The binder covers a mostly helical surface of an HMA domain-containing protein from Marinomonas, where acidic side chains border a hydrophobic patch.

Target sequence: MNLAFCHTVRLKFKQISSVDESLVMACLGQLEYVDRIHFESKKSIISFRYDASQLELDIVIDVLDALGIRLYRDSYWWRCKLAFVYYLERNIRSNARHVPHCCGKPPNGLRR

Starting nanobody, numbered sequentially along the chain: QVQLVESGGGLVQAGGSLRLSCAASGLTLRDANTGWFRQAPGKEREFVAAIYGRSTIIYADSVKGRFTISRDNSKNTQYLQMNSLKPEDTAVYYCAAKERSYGGYPYGYFYWGQGTQVTVSS

This is the structural model for those sequences.
Amino acid sequence: MNLAFCHTVRLKFKQISSVDESLVMACLGQLEYVDRIHFESKKSIISFRYDASQLELDIVIDVLDALGIRLYRDSYWWRCKLAFVYYLERNIRSNARHVPHCCGKPPNGLRR
Amino acid sequence: QVQLVESGGGLVQAGGSLRLSCAASGLTLRDANTGWFRQAPGKEREFVAAIYGRSTIIYADSVKGRFTISRDNSKNTQYLQMNSLKPEDTAVYYCAAKERSYGGYPYGYFYWGQGTQVTVSS
């Protein structure tokens, strides 16, 4: 997990109070590039950090959807926040692809 | 039309192994989230295992270490290798698939196969 490409998110979901939190933690804990998972059950918020260069947020959302936890999109504010999260993911992934080819070259090895 | 067709179920002794197959048509499994669910008599359908995206795999705690899910994208088929089977694994096993979300928007339906019976005798 490369911390340079990690992205911390705090997302609102529907119907989180009807779902076994320990089951959700067991499923999300299997995700290799996700850590720092926290529930704010009263607010229906799940927070976590993920490596955006290795894992797409949509994977996490799909895992939660399979458990009956659907992303909250009913308010303008949460839709704007969600759009910003995906914008940052896209930028992080683009930056990860631009790692210079010469990263392994010696600084003063060759002149020719 | 999307179809998911399971095969490989049957009767097996406890401690034995089975391999379930699910062939898909009308849906490319590489582009979907795919998995297995099971339903025992008198119980609700429960999650067994799934592959999300390219290579993200999730197992239910009850099958971890005994079952292995895999997908052959060239054959548009997914598999469930079930080892060290217990009588508690007796259920109808369903292949499932769903198109991936894009930007947090859930697209498409869950597609289900008709199911294949797995019976583990003690």
């Amino acid at each position: 997990m490369n911390l340079a490409f990690c992205h911390t998110v705090r997302l609102k979901f529907k119907q989180i109070s009807s779902v076994d939190e320990s089951l959700v933690m067991a499923c999300l804990g299997q995700l290799e590039y996700v850590d720092r998972i926290h529930f704010e059950s009263k607010k229906s918020i799940i927070s976590f950090r993920y490596d955006a260069s290795q894992l797409e947020l949509d994977i996490v959302i799909d895992v939660l959807d399979a458990l009956g936890i659907r992303l909250y999109r009913d308010s303008y504010w949460w839709r704007c926040k969600l759009a910003f999260v995906y914008y940052l993911e896209r930028n992080i992934r683009s930056n990860a692809r631009h790692v210079p080819h010469c990263c392994g070259k010696p600084p003063n090895g060759l002149r020719r | 039309q999307v179809q998911l067709v399971e095969s490989g179920g049957g009767l097996v002794q406890a401690g034995g192994s089975l391999r379930l197959s699910c062939a898909a048509s009308g849906l490319t499994l590489r582009d979907a989230n795919t998995g297995w669910f099971r339903q025992a008599p008198g119980k609700e359908r429960e999650f067994v295992a799934a592959i999300y995206g390219r290579s993200t795999i999730i197992y239910a705690d009850s099958v971890k270490g005994r079952f292995t899910i895999s997908r052959d994208n060239s054959k548009n088929t997914q598999y469930l290798q079930m080892n060290s089977l217990k009588p508690e694994d007796t259920a109808v096993y369903y292949c499932a698939a769903k198109e991936r979300s894009y930007g947090g928007y859930p697209y498409g339906y869950f597609y289900w196969g008709q199911g294949t019976q797995v019976t583990v005798s003690s």

Initially, CDR2 lies against the target's C27, L31, I59 and V63, while CDR3 meets its D58, D62 and D65. All structures here are predicted, and every binding verdict is computed from them rather than measured. Each variant is compared with its parent, the best design so far.

## Variant 1

Q: Is binding to the target enhanced by S101Q/Y102K?

A: No, predicted binding is diminished. The binder's S101 hydrogen-bonds to target D62 through both backbone and side chain, and the longer glutamine keeps neither bond. Position 102 only grazes target D58 either way. The binder shifts, and its K98 salt bridge moves from target D65 to D62.

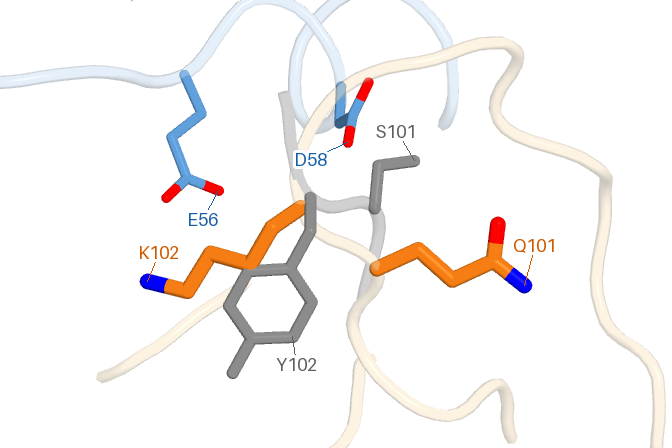
S101Q/Y102K near target E56 and D58, with the parent overlaid on the new pose, old side chains gray, new ones orange and target residues blue. Only one of the repeated predictions is pictured each time, with dashes for its possible hydrogen bonds; the description keeps to bonds found in a majority of the models.

## Variant 2

Q: If K98P/Y102P were adopted, would it be worth keeping?

A: No, predicted binding declines sharply, and no reliable pose emerges. Proline cannot replace K98's salt bridge to target D65, and two prolines may also distort CDR3.

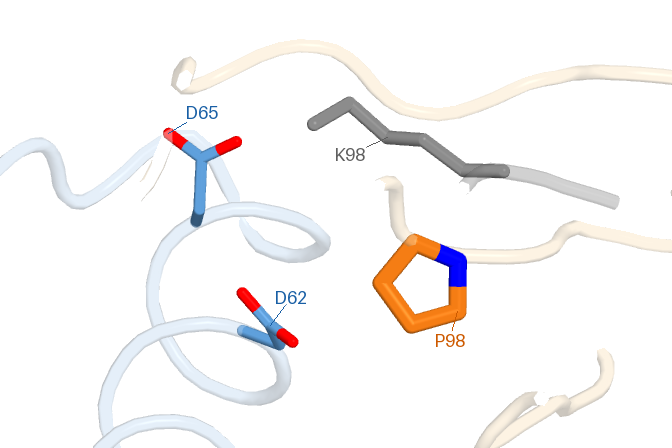
K98P beside target D62 and D65.

## Variant 3

Q: Could you tell me whether I58V/G103Y makes this a weaker binder?

A: Not weaker; it is predicted to be stronger, and both mutations carry forward. Tyrosine 103 keeps glycine's backbone hydrogen bond to target D58 and adds packing against target Y86. The smaller valine keeps target C27 but gives up Q30 and L31. The aromatic contact plausibly drives the gain, though the mutations arrive together.

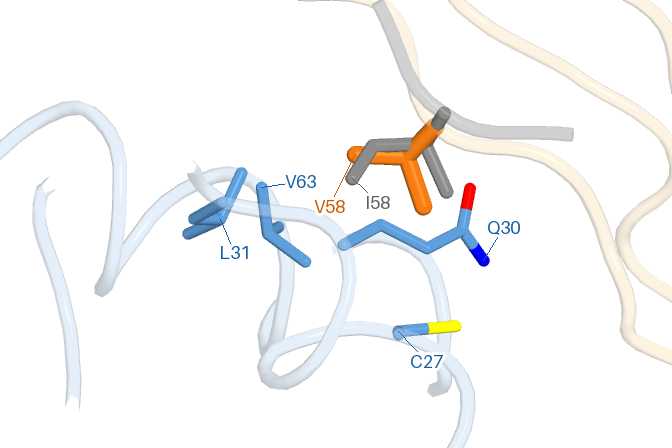
I58V among target C27, Q30, L31 and V63.

## Variant 4

Q: Is the binder worse than its parent after Y102K/Y103E?

A: Yes, it is modelled as far worse, with no dependable pose. Glutamate removes the ring that rests on target Y86 and may be repelled by target D58. Y102 has only a glancing contact to lose.

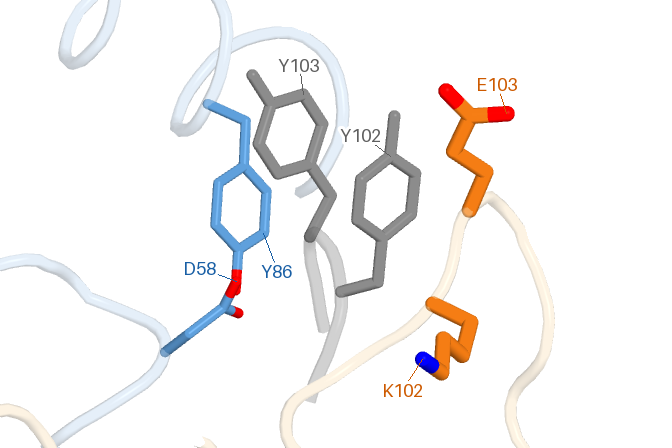
Y102K/Y103E laid onto the parent's pose, near target D58 and Y86.

## Variant 5

Q: What is the verdict on G53M/R100K: tighter, looser or the same?

A: Much looser, by prediction. Neither position makes more than slight contact before or after, so local contacts explain little. The binder moves, bringing its F47 onto target L31 and V63 but separating its N33 from target D62.

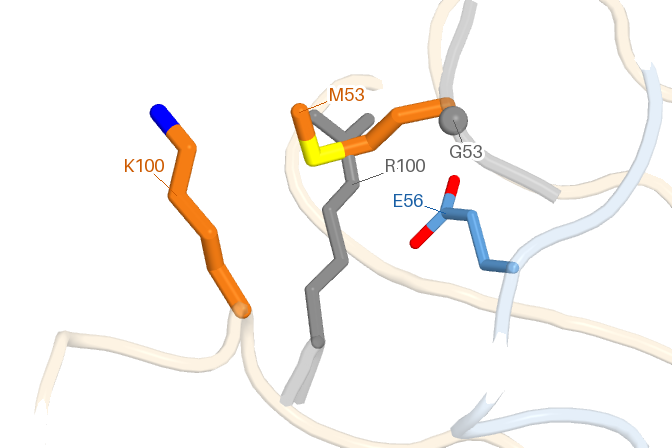
G53M/R100K near target E56, with the parent overlaid on the new pose.

## Variant 6

Q: Is I57T/S101R likely to harm binding?

A: Yes, it is predicted to be harmful. Position 57 brushes target Q30 either way, whereas arginine forfeits serine's hydrogen bonds to target D62. A new salt bridge from binder R100 to target E56 apparently cannot compensate.

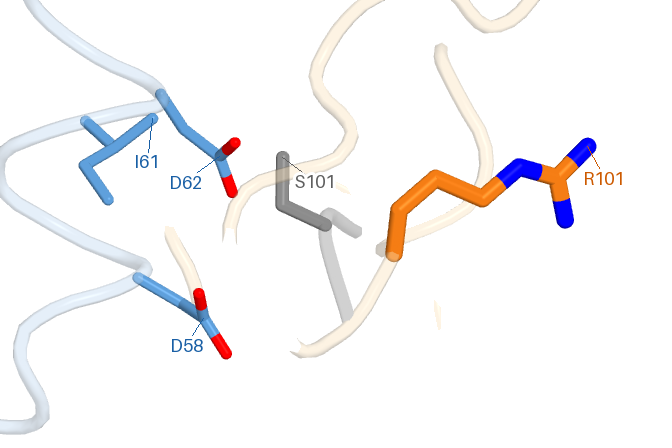
S101R beside target D58, I61 and D62.

## Variant 7

Q: Does S101L/Y102E enhance binding?

A: No, expected binding is greatly diminished, and the binder cannot be placed with confidence. Leucine lacks the hydroxyl that bonds to target D62, and glutamate brings negative charge near target D58. Either could contribute.

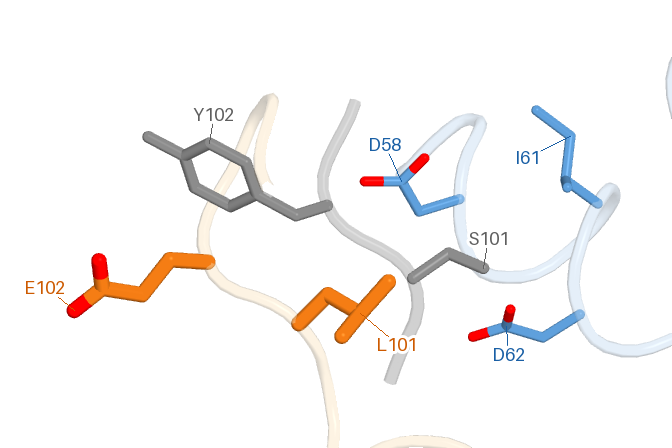
S101L/Y102E laid onto the parent's pose, near target D58, I61 and D62.

## Variant 8

Q: Would G53Y be worth keeping for binding purposes?

A: Yes, predicted binding improves, and it joins the parent. Glycine hardly reaches target I59, while tyrosine packs against D58 and I59 and hydrogen-bonds to the I59 backbone, apparently filling unused space. Binder R54 also gains a salt bridge to target E56. These gains seem to outweigh binder Y52 leaving target I59 and binder K98 approaching the target's like-charged R70.

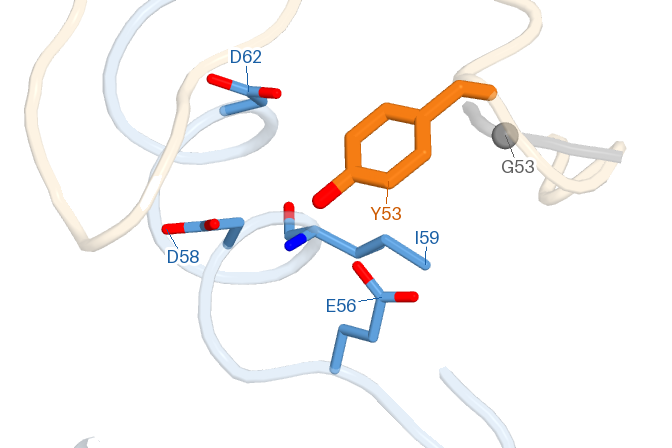
G53Y among target E56, D58, I59 and D62.

## Variant 9

Q: Might V58K/S101N make this a weaker binder?

A: Yes, much weaker in the prediction, which finds no trustworthy pose. Lysine puts a charge by the hydrophobic patch around target C27. Asparagine, though polar, may not reproduce serine's fit to target D62.

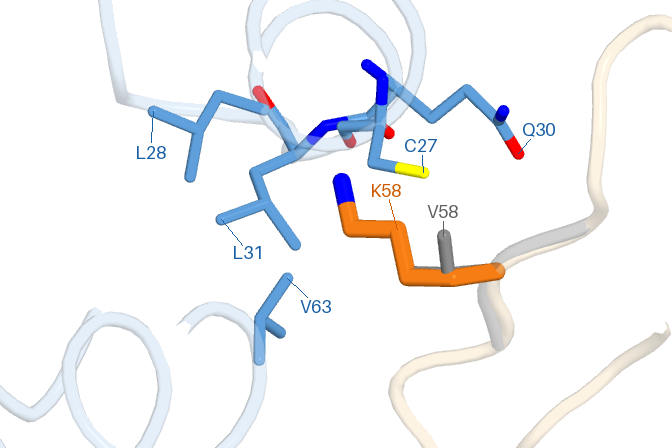
V58K laid onto the parent's pose, near target C27, L31 and V63.

## Variant 10

Q: Does Y53N/Y59K bind worse than the parent?

A: Yes, computed binding is far worse. Asparagine trades tyrosine's contacts with target D58 and I59 for E56, and position 59 of the binder loses its backbone hydrogen bond to target Q30. The binder repositions, gaining framework contacts but breaking the bond from its N33 to target D62.

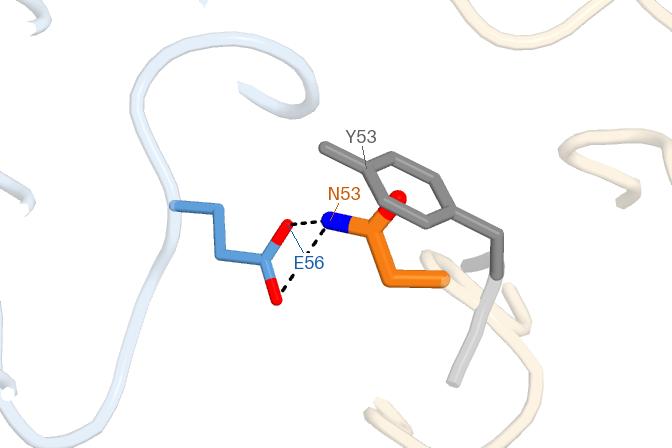
Y53N near target E56, with the parent overlaid on the new pose.

## Variant 11

Q: Is binding tighter, looser or the same with Y52G/Y59V?

A: About the same, as modelled, so the parent stays. Glycine gives up the ring's packing against target D62 and V63, and the backbone bond to target Q30 disappears. In the shifted pose, binder F37 settles against target V63, A66 and L67, which may offset the losses.

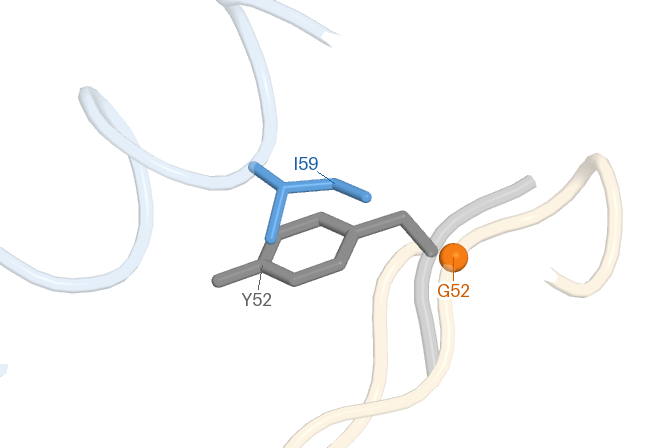
Y52G near target I59, with the parent overlaid on the new pose.

## Variant 12

Q: Is R100Q/Y102F likely to be harmful?

A: Yes, the predicted harm is large. In this parent, R100 forms salt bridges with target E56 and D58, which neutral glutamine cannot do. The pose changes and neither new residue holds a steady contact. The lost charge is the likelier cause, since Y102 only skims the target.

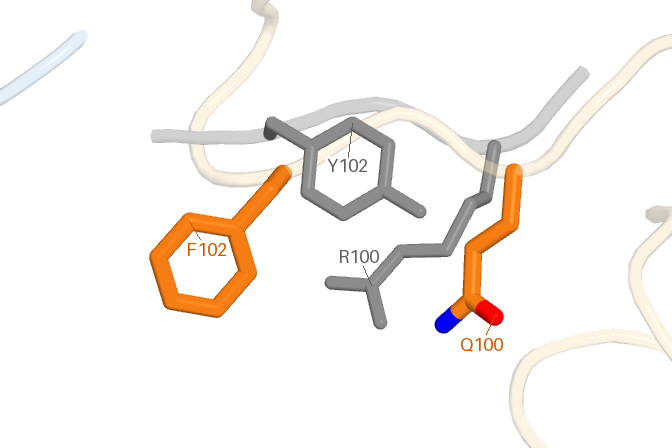
R100Q/Y102F with the parent overlaid on the new pose and no target residue close enough to draw.

## Variant 13

Q: Is binding enhanced by Y52F/F110W?

A: Yes, predicted binding is enhanced, and both mutations are kept. Phenylalanine retains contact with target D62 and V63 and adds A66. The larger tryptophan turns a faint touch on target A66 into packing. Nonpolar rings suit alanine's methyl group, but the gain cannot be assigned to either alone.

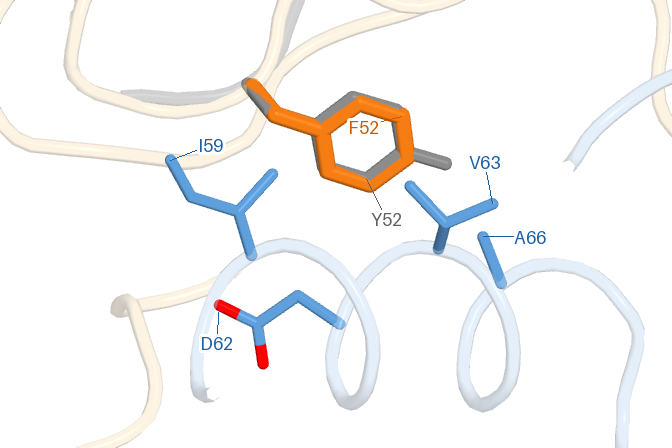
Y52F among target I59, D62, V63 and A66.

## Variant 14

Q: If Y53L/Y102F were adopted, would it be worth keeping?

A: Not especially; predicted binding barely changes, and the parent stays. Leucine still packs against target I59, which may suffice despite losing tyrosine's hydrogen bond and the salt bridge from binder R100 to target E56. Position 102 remains marginal, supporting R100Q as the problem in variant 12.

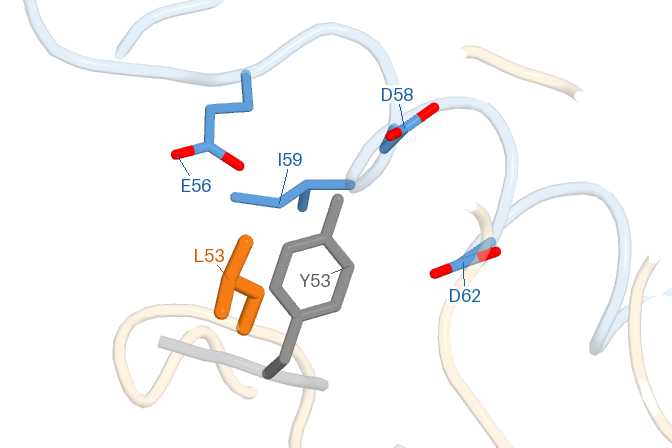
Y53L among target E56, D58, I59 and D62.

## Variant 15

Q: I wonder, does V58I weaken the binder?

A: Not weaker, just equivalent by prediction, so valine stays. Isoleucine reaches target Q30, L31 and V63 as well as C27, while binder F47 loses its contact with C27. This neutral reversal suggests that G103Y supplies the gain in variant 3.

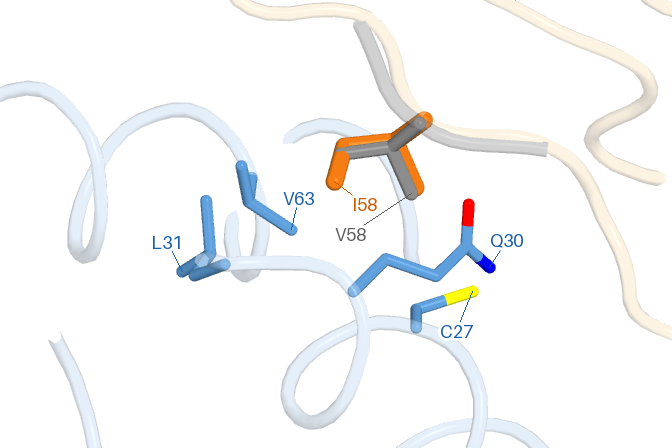
V58I among target C27, Q30, L31 and V63.

## Variant 16

Q: Is the binder worse than its parent after P106H?

A: No, it is expected to bind about the same, and proline stays. Proline makes no lasting target contact, whereas histidine packs against target D65 and R70 and hydrogen-bonds to the L71 backbone. The contacts do not explain why this brings no gain.

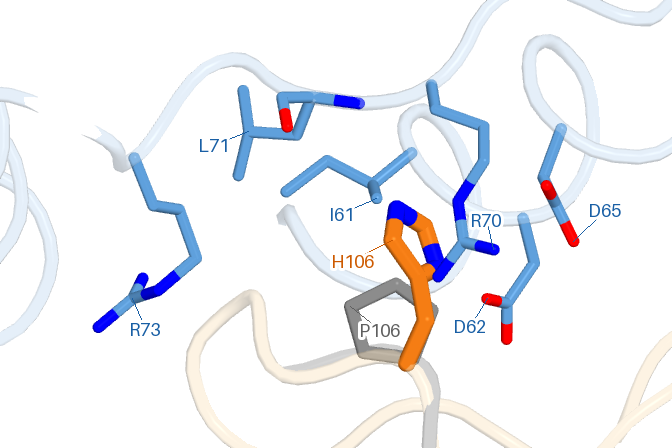
P106H near target D65, R70, L71 and R73.

## What the target wants

The best design carries Y52F/G53Y/I58V/G103Y/F110W. It has a confidently modelled interface and is predicted to bind far better than the start.

Final sequence: QVQLVESGGGLVQAGGSLRLSCAASGLTLRDANTGWFRQAPGKEREFVAAIFYRSTIVYADSVKGRFTISRDNSKNTQYLQMNSLKPEDTAVYYCAAKERSYYGYPYGYWYWGQGTQVTVSS

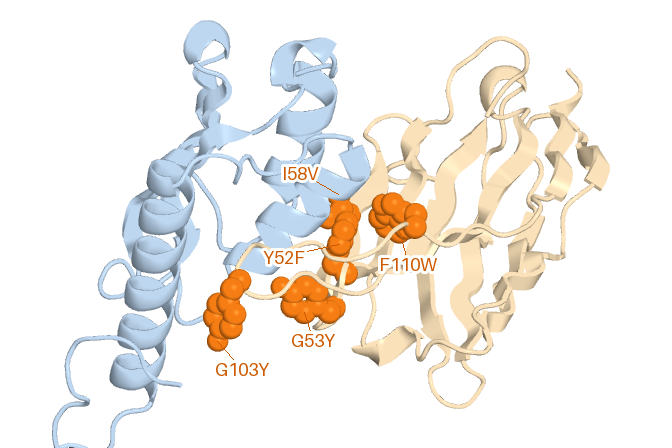
The final complex, with the target pale blue, the binder pale orange and side chains that differ from the start as orange spheres.

Along the acidic stretch, the predictions favor small hydrogen-bonding residues and positive charges. Binder S101 and N33 hold target D62, binder R100 pairs with target E56 and D58, and binder K98 pairs with target D65.

Around these, they favor nonpolar packing. That means tyrosine or leucine at binder position 53 against target I59, tyrosine at 103 against target Y86, aromatic rings at 52 and 110 against target A66, and valine or isoleucine at 58 against target C27.

The predictions disfavor replacing binder S101, removing the charge at 98 or 100, and placing glutamate at 102 or 103, lysine at 58 or prolines at 98 and 102. Each of these warnings comes from paired mutations, so the individual causes remain inferences.